# Fitting a minibinder to a DUF7574 protein

A phenylalanine in a loop of the target, a DUF7574 domain-containing protein from an unclassified Akonivirus, meets two helices of a 90-residue minibinder. The site around it offers several aspartates, a cysteine-containing loop and a tyrosine that gathers its own cluster of binder side chains.

Target sequence: MDIKELLSEDLDWVEVIDVDLGGGYDWDEFHAWYSPSQRVFYYASDSGCSCNSFGMFFNTVSDFQVTTDRPTLMKAITEWFDQTYNKRPSELVEALHKINAFDVRKASETPDPRRYKNIVLYENE

Starting binder: QTFEEAAESIEEEYEERMEELKEEVKSDEEAKENFEEKFEDIQHKIFERFMELKEKFGKEYLAKIREKARKIFIRMHKDLDELKEIVEQQ

Folding the sequences together gives this model.
């Protein structure tokens, strides 16, 4: 999911994880991003049915949770996972690996499209 | 109507509709054959109720609405599994 479209804002958030543990009639999702300019992780969870999608209960950036460190983020997704109905442990393990392996320096090197409009310096991305 | 009264009303409506469906599938062949569609109708109605709650109370209570909706949708998984068991034992 593209968070820029969700909030109608030009955000610098880079996706870290996107986990959906829904069960065919519904969805139960945990999302996390990293903001290189603010040097923080944003995260949130949401759930619903086939009638809606992630984001309908979020209006602004302040509706998302924020942290500067990976242990807090790993604790948050684990707590969310412990309350899910469709516990698929391999998806939690994969998400924890992605959080641990996320390269904040590489994310900080990605050009801000607003700064480089019309020049597009995304080599082979 | 307060936020807590409105939210509790949604929970009560869900419980009532789901209990009615669980009883209906014990004896009504149309309900047994179409229980998944009837379950989805309950989901959509409850979602509509949460959207009404958001419209009325969302400026102050958005996070709490989200939390309450998630609890009900998680509960729906358990109730659907129970509903399937009732239908299969008929």
């Amino acid at each position: 999911m593209d968070i820029k479209e969700l909030l109608s804002e030009d955000l610098d958030w880079v996706e870290v994880i996107d986990v959906d543990l829904g069960g065919g009639y519904d969805w139960d999702e945990f999302h996390a991003w990293y903001s290189p300019s603010q040097r923080v992780f944003y995260y949130a969870s949401d759930s619903g049915c086939s009638c809606n999608s992630f984001g309908m209960f979020f209006n602004t950036v302040s509706d998302f949770q924020v942290t500067t460190d990976r242990p807090t983020l790993m604790k948050a997704i684990t707590e969310w996972f412990d309350q899910t109905y469709n516990k698929r442990p391999s998806e939690l393990v994969e998400a924890l690996h992605k959080i641990n392996a996320f390269d904040v320096r590489k994310a900080s090197e990605t050009p801000d499209p607003r700064r480089y409009k019309n020049i597009v310096l995304y080599e082979n991305e | 109507q307060t936020f807590e009264e409105a939210a509790e009303s949604i929970e009560e409506e869900y419980e009532e509709r789901m209990e009615e469906l669980k009883e209906e599938v014990k004896s009504d062949e149309e309900a047994k054959e179409n229980f998944e569609e009837k379950f989805e109708d309950i989901q959509h109605k409850i979602f509509e109720r949460f959207m009404e709650l958001k419209e009325k109370f969302g400026k102050e209570y958005l996070a709490k609405i989200r939390e309450k909706a998630r609890k009900i949708f998680i509960r729906m998984h358990k109730d659907l599994d129970e509903l399937k068991e009732i239908v299969e034992q008929q």

The phenylalanine is target F57 and the tyrosine is target Y25. Binder helix 2 runs from that tyrosine past target C49 and C51 to F57, and helix 3 returns past target D28 and Y85. All structures and binding outcomes here are predictions, with no measurements behind them. Each variant is built on the best design so far, called the reference, and compared with it.

## The cysteine loop and its surroundings

What happens with F47→M in binder helix 2? Predicted binding is much stronger, and this variant becomes the reference. The phenylalanine lay against target C51, N52 and M56. Methionine gives up M56 but adds target C49 and F57, suggesting that a flexible chain follows this loop better than a rigid ring.

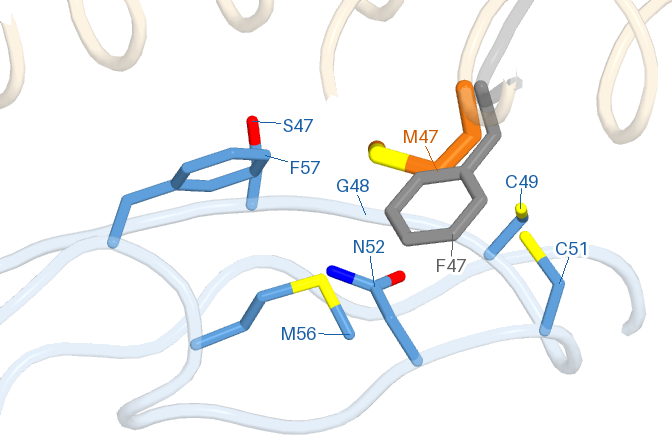
F47→M beside target C49, C51, N52 and F57, with the old side chain gray, the new one orange and target residues blue. Dashes in these pictures mark polar contacts in a single prediction; the text counts only contacts that most of the models share.

How does Q43→S/L62→F/R66→H/D81→Q fare? It is a far poorer predicted binder. In helix 3, R66 hydrogen-bonded to the target backbone at F57 and D63, whereas histidine bonds to target D46. Binder position 81 also loses its hydrogen bond to target Y85. Either loss could matter, but the four changes cannot be separated.

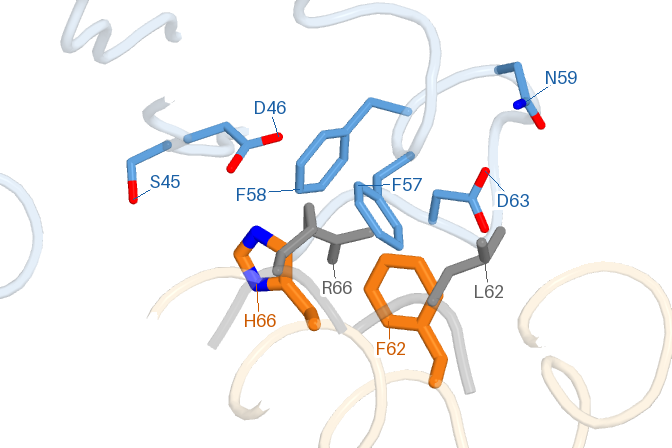
R66→H and L62→F near target D46, F57, F58 and D63.

Does I74→M in helix 3 make a difference? Predicted affinity is about the same, so the reference stays. Isoleucine only grazed target Q83 and Y85, while methionine rests against target D28 and T84. Contacts lost by binder R66 and R70 may offset that gain.

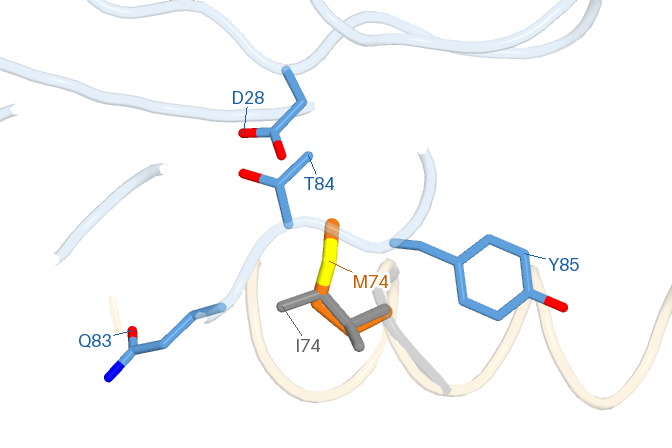
I74→M among target D28, Q83, T84 and Y85.

## Around target M56 and F57

What about F50→L/M51→I in helix 2? Predicted affinity decreases sharply. Position 50 still skims target F57 and position 51 still meets target M56, so the local contacts do not explain the drop. Farther away, binder F39 loses target Y25 and binder R66 loses target D46.

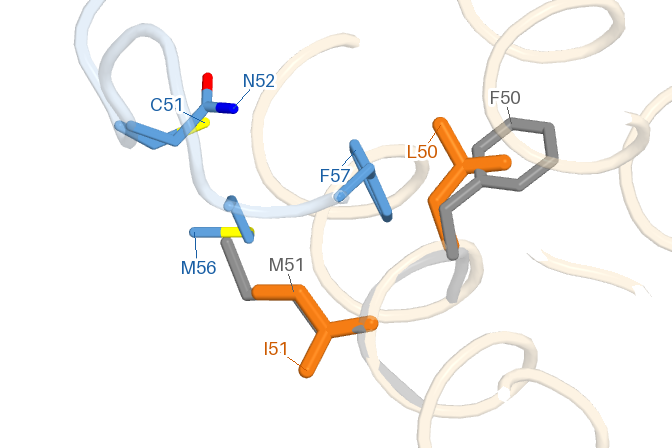
M51→I and F50→L beside target M56 and F57.

Where does E36→P/L62→M lead? To weaker predicted binding. Proline in helix 2 cannot make the glutamate's hydrogen bond to target Y25 and hardly reaches that residue. In helix 3, leucine touched target F57, F58 and N59, while methionine keeps only F57. Both ends of the interface thin out together.

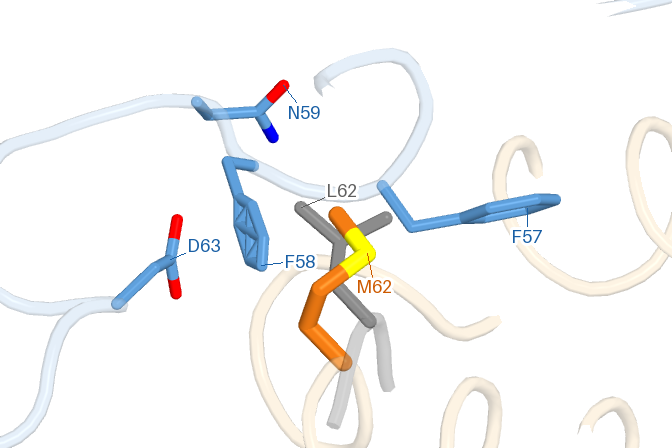
L62→M with target F57, F58 and N59.

And E36→K/F50→A/M51→T/I65→L? This variant is much less likely to bind, by the model. Lysine stays against target Y25 but loses the hydrogen bond. The other changed positions keep their partners, target M56 and F57, though the smaller side chains at 50 and 51 may give them less hydrophobic cover.

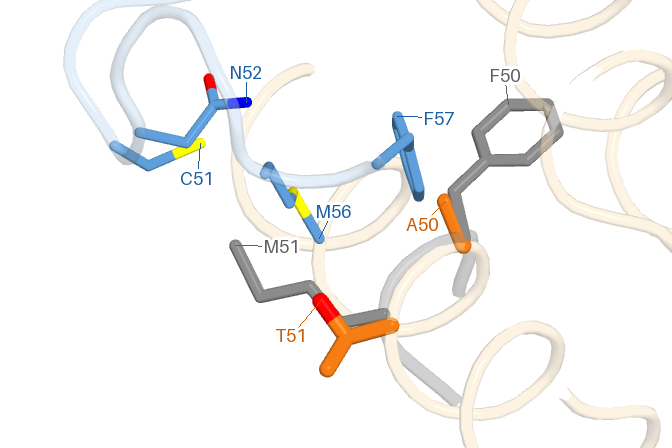
M51→T and F50→A near target M56 and F57.

What does L62→N/F73→H do in helix 3? Predicted affinity increases, and both changes enter the reference. Where leucine offered only nonpolar contact, asparagine hydrogen-bonds to target N59, D63 and the backbone of F57. Position 73 shifts from target G48 and C49 to D26 and S47. Polar side chains plausibly suit both spots, though neither change is tested alone.

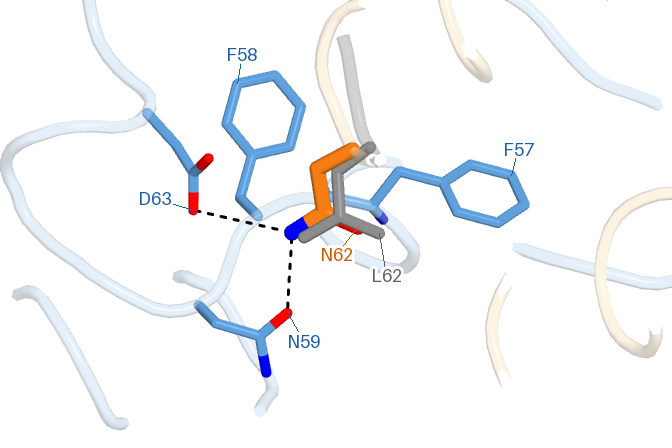
L62→N among target F57, N59 and D63.

## The target's aspartates and neighboring loops

How does the binder respond to R70→Y/K78→R, also in helix 3? Predicted binding is far weaker. Tyrosine touches target S47 and Q83 and hydrogen-bonds to target D28, but arginine's salt bridge to that aspartate is gone. Position 78, previously without a steady partner, just brushes target Y85, so the lost charge pair seems the likelier cause.

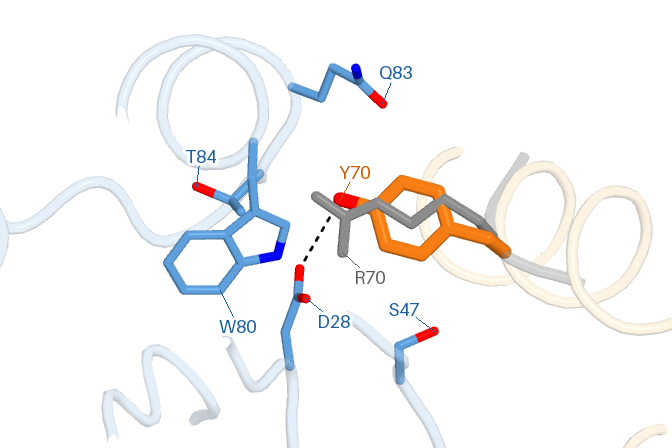
R70→Y beside target D28, S47 and Q83.

What comes of R66→L/K78→L? The pair is predicted to diminish binding greatly. Binder L78 gains contact with target Y85, and binder L66 still lies against target F57 and F58. However, leucine cannot reproduce arginine's hydrogen bonds to the target backbone, and it loses target D46.

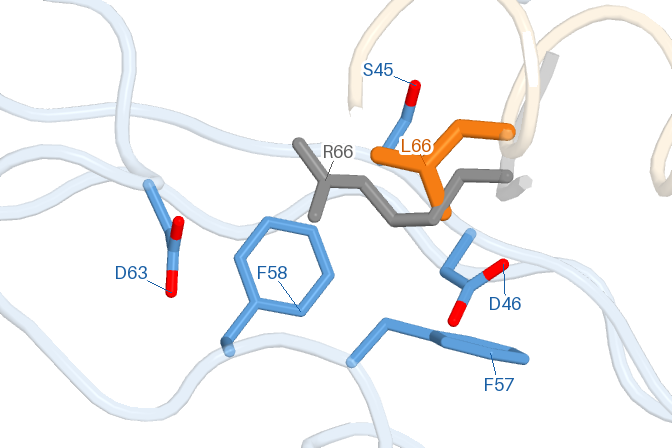
R66→L near target D46, F57, F58 and D63.

What does R66→Q do alone? It gives a poorer predicted binder. Glutamine keeps contact with target D46, F57 and F58, but bonds to the target backbone at S45 instead of F57 and D63. This single change suggests that arginine's reach and charge matter near these aspartates, beyond simply being polar.

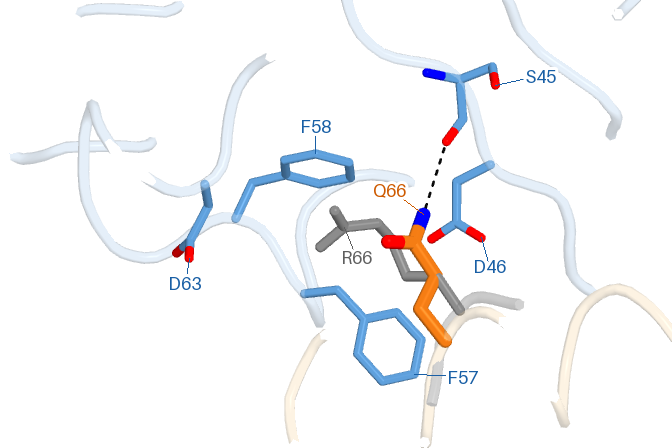
R66→Q with target S45, D46, F57 and D63.

How about K32→R/M47→S/K54→M/H77→Q? Predicted affinity falls steeply. Serine scarcely reaches the target's cysteine loop, where methionine sat closely, and binder position 54 loses its hydrogen bonds to target N59 and the M56 backbone. Binder Q77 still bonds to target D26, and position 32 has no lasting contact either way, so suspicion falls on 47 and 54.

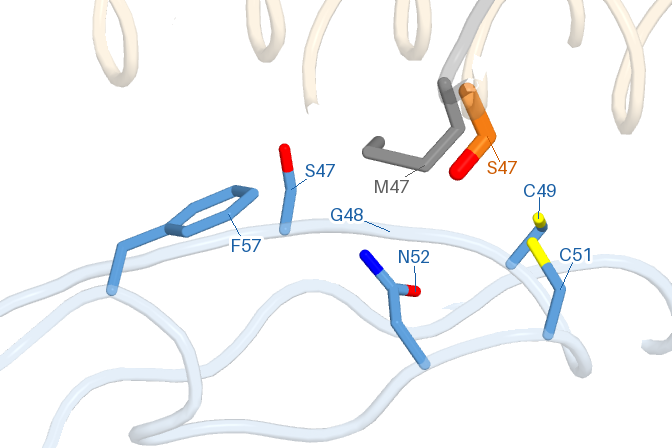
M47→S beside target C49, C51 and N52.

What follows from E40→I/K59→P/E60→K/A69→R? The set is predicted to boost binding, and all four changes join the reference. Alanine 69 in helix 3 had no steady partner, whereas arginine forms a salt bridge with target D46, bonds to the backbone of target S47 and leans on target F57. Positions 40 and 59 keep their respective partners, target Y25 and N59, and 60 stays out of contact. R69 is the most visible contributor, but it is not isolated.

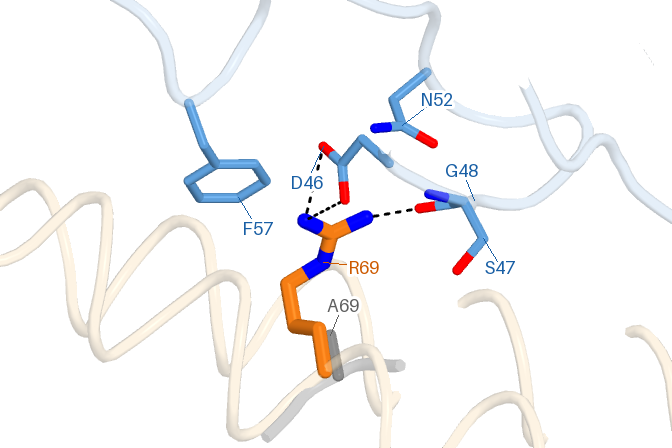
A69→R near target D46, S47 and F57.

What is the effect of H44→L/R66→Y/R69→L/I74→N? By the model, binding becomes far less likely. The changes remove the histidine that bonded to target S50 and the arginines paired with target D63 and D46. The binder cannot be placed reliably on the target, so the new side chains' contacts are unknown.

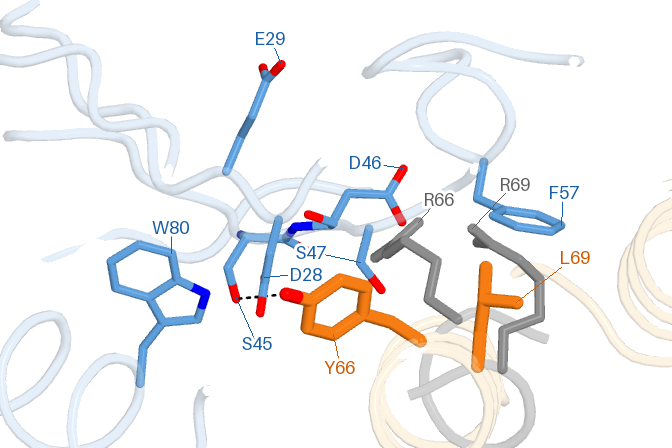
R66→Y and R69→L with target D46, S47 and F57.

How does R66→V/L80→M compare? It is a much poorer predicted binder. Short, branched valine touches target D46 and F58 but supplies neither arginine's backbone hydrogen bonds nor its salt bridge to target D63. At the other end, position 80 loses target Y25, as do binder F39 and I40.

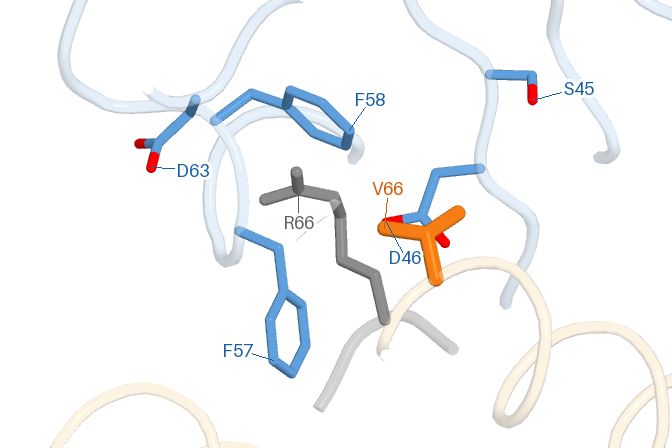
R66→V beside target D46, F58 and D63.

## From target Y25 across to F57

What does Q43→R bring to helix 2? Predicted affinity decreases. Glutamine hydrogen-bonded to target D26, but arginine settles against target Y25 without pairing with that aspartate. Neighboring binder H44 also loses target C49 and S50. A nearby negative charge does not guarantee a salt bridge.

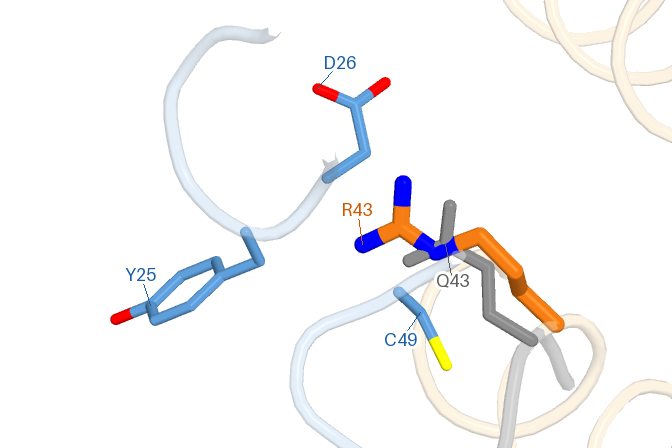
Q43→R among target Y25, D26 and C49.

What if M47→F restores the starting residue? Predicted binding is weaker. The ring meets the same target residues as methionine, C49, C51, N52 and F57, although binder H44 loses C49. The result agrees with the first variant and suggests that the quality of the fit matters even when the partners are unchanged.

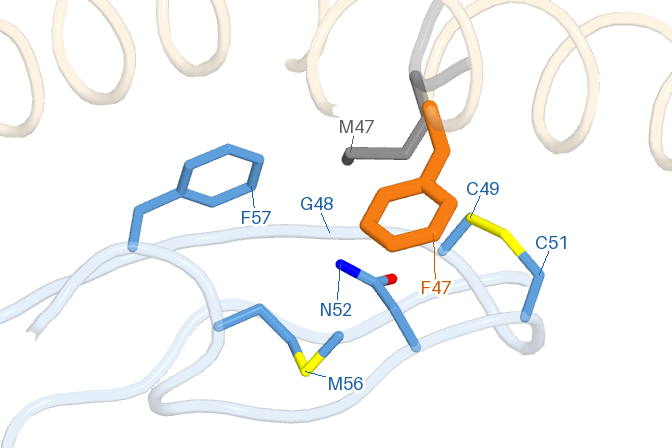
M47→F beside target C49, C51, N52 and F57.

How does F50→H/R69→L/H73→R/I74→H turn out? It is predicted to diminish binding. Binder R73 gains salt bridges to target D26 and D28, and binder H74 bonds to the backbone of target Q83. Meanwhile, the salt bridges from binder positions 69 and 66 to target D46 and D63 disappear. Charge pairs in one place apparently need not make up for those lost in another.

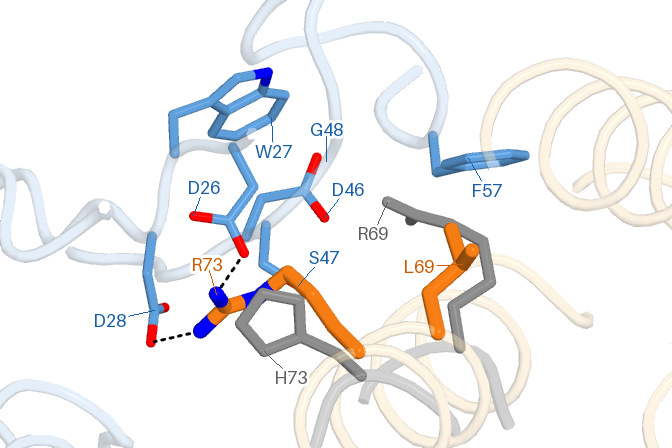
H73→R and R69→L near target D26, D28, D46 and S47.

And what of E36→P/M47→F/N62→Y/D81→N? This variant is less likely to bind, by the model. Tyrosine lies against target F57, F58 and N59 without asparagine's hydrogen bonds, and positions 36 and 81 lose theirs to target Y25 and Y85. Phenylalanine adds contact with target M56, but that change was already unfavorable alone.

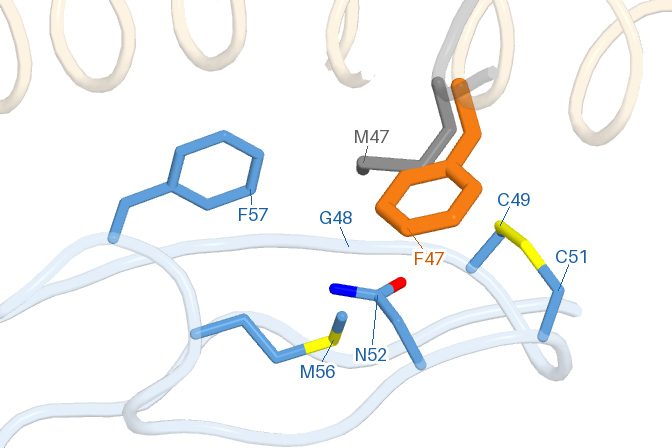
M47→F with target C49, C51, M56 and F57.

## The whole interface

The best design carries E40→I/F47→M/K59→P/E60→K/L62→N/A69→R/F73→H. It is a far better predicted binder than the starting design, and its interface is modelled with confidence.

Final binder: QTFEEAAESIEEEYEERMEELKEEVKSDEEAKENFEEKFIDIQHKIMERFMELKEKFGPKYNAKIREKRRKIHIRMHKDLDELKEIVEQQ

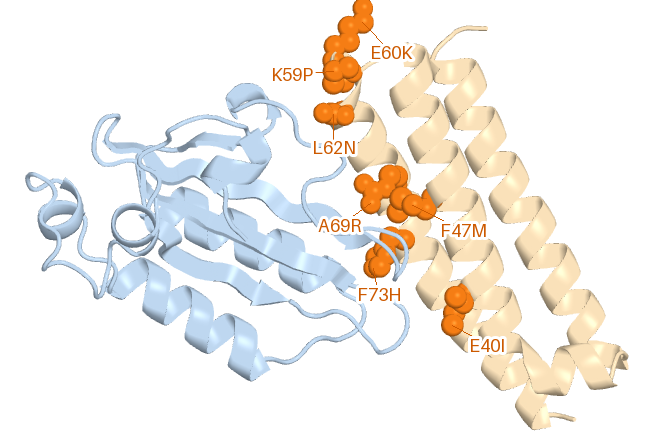
The final complex, with the target pale blue, the binder pale orange and side chains that differ from the start as orange spheres.

The predictions favor a binder that surrounds target F57 with nonpolar contact while bonding to the backbone and acidic groups nearby. Single changes give the firmest evidence: flexible methionine at binder position 47 against the cysteine loop, arginine at 66 reaching target F57 and D63, and glutamine over arginine at 43 beside target D26.

Combined changes point more tentatively to asparagine at binder position 62 for hydrogen bonding, and to arginines at 69 and 70 facing target D46 and D28. The favored design also keeps hydrogen bonds from binder E36, H44, K54 and D81, and covers target Y25 with hydrophobic side chains at 39, 40 and 80.

The predictions argue against replacing those three arginines, putting phenylalanine or serine at binder position 47, or altering binder F50 and M51 together. Above all, they disfavor giving up a well-placed hydrogen bond or salt bridge for a side chain that merely touches the same patch.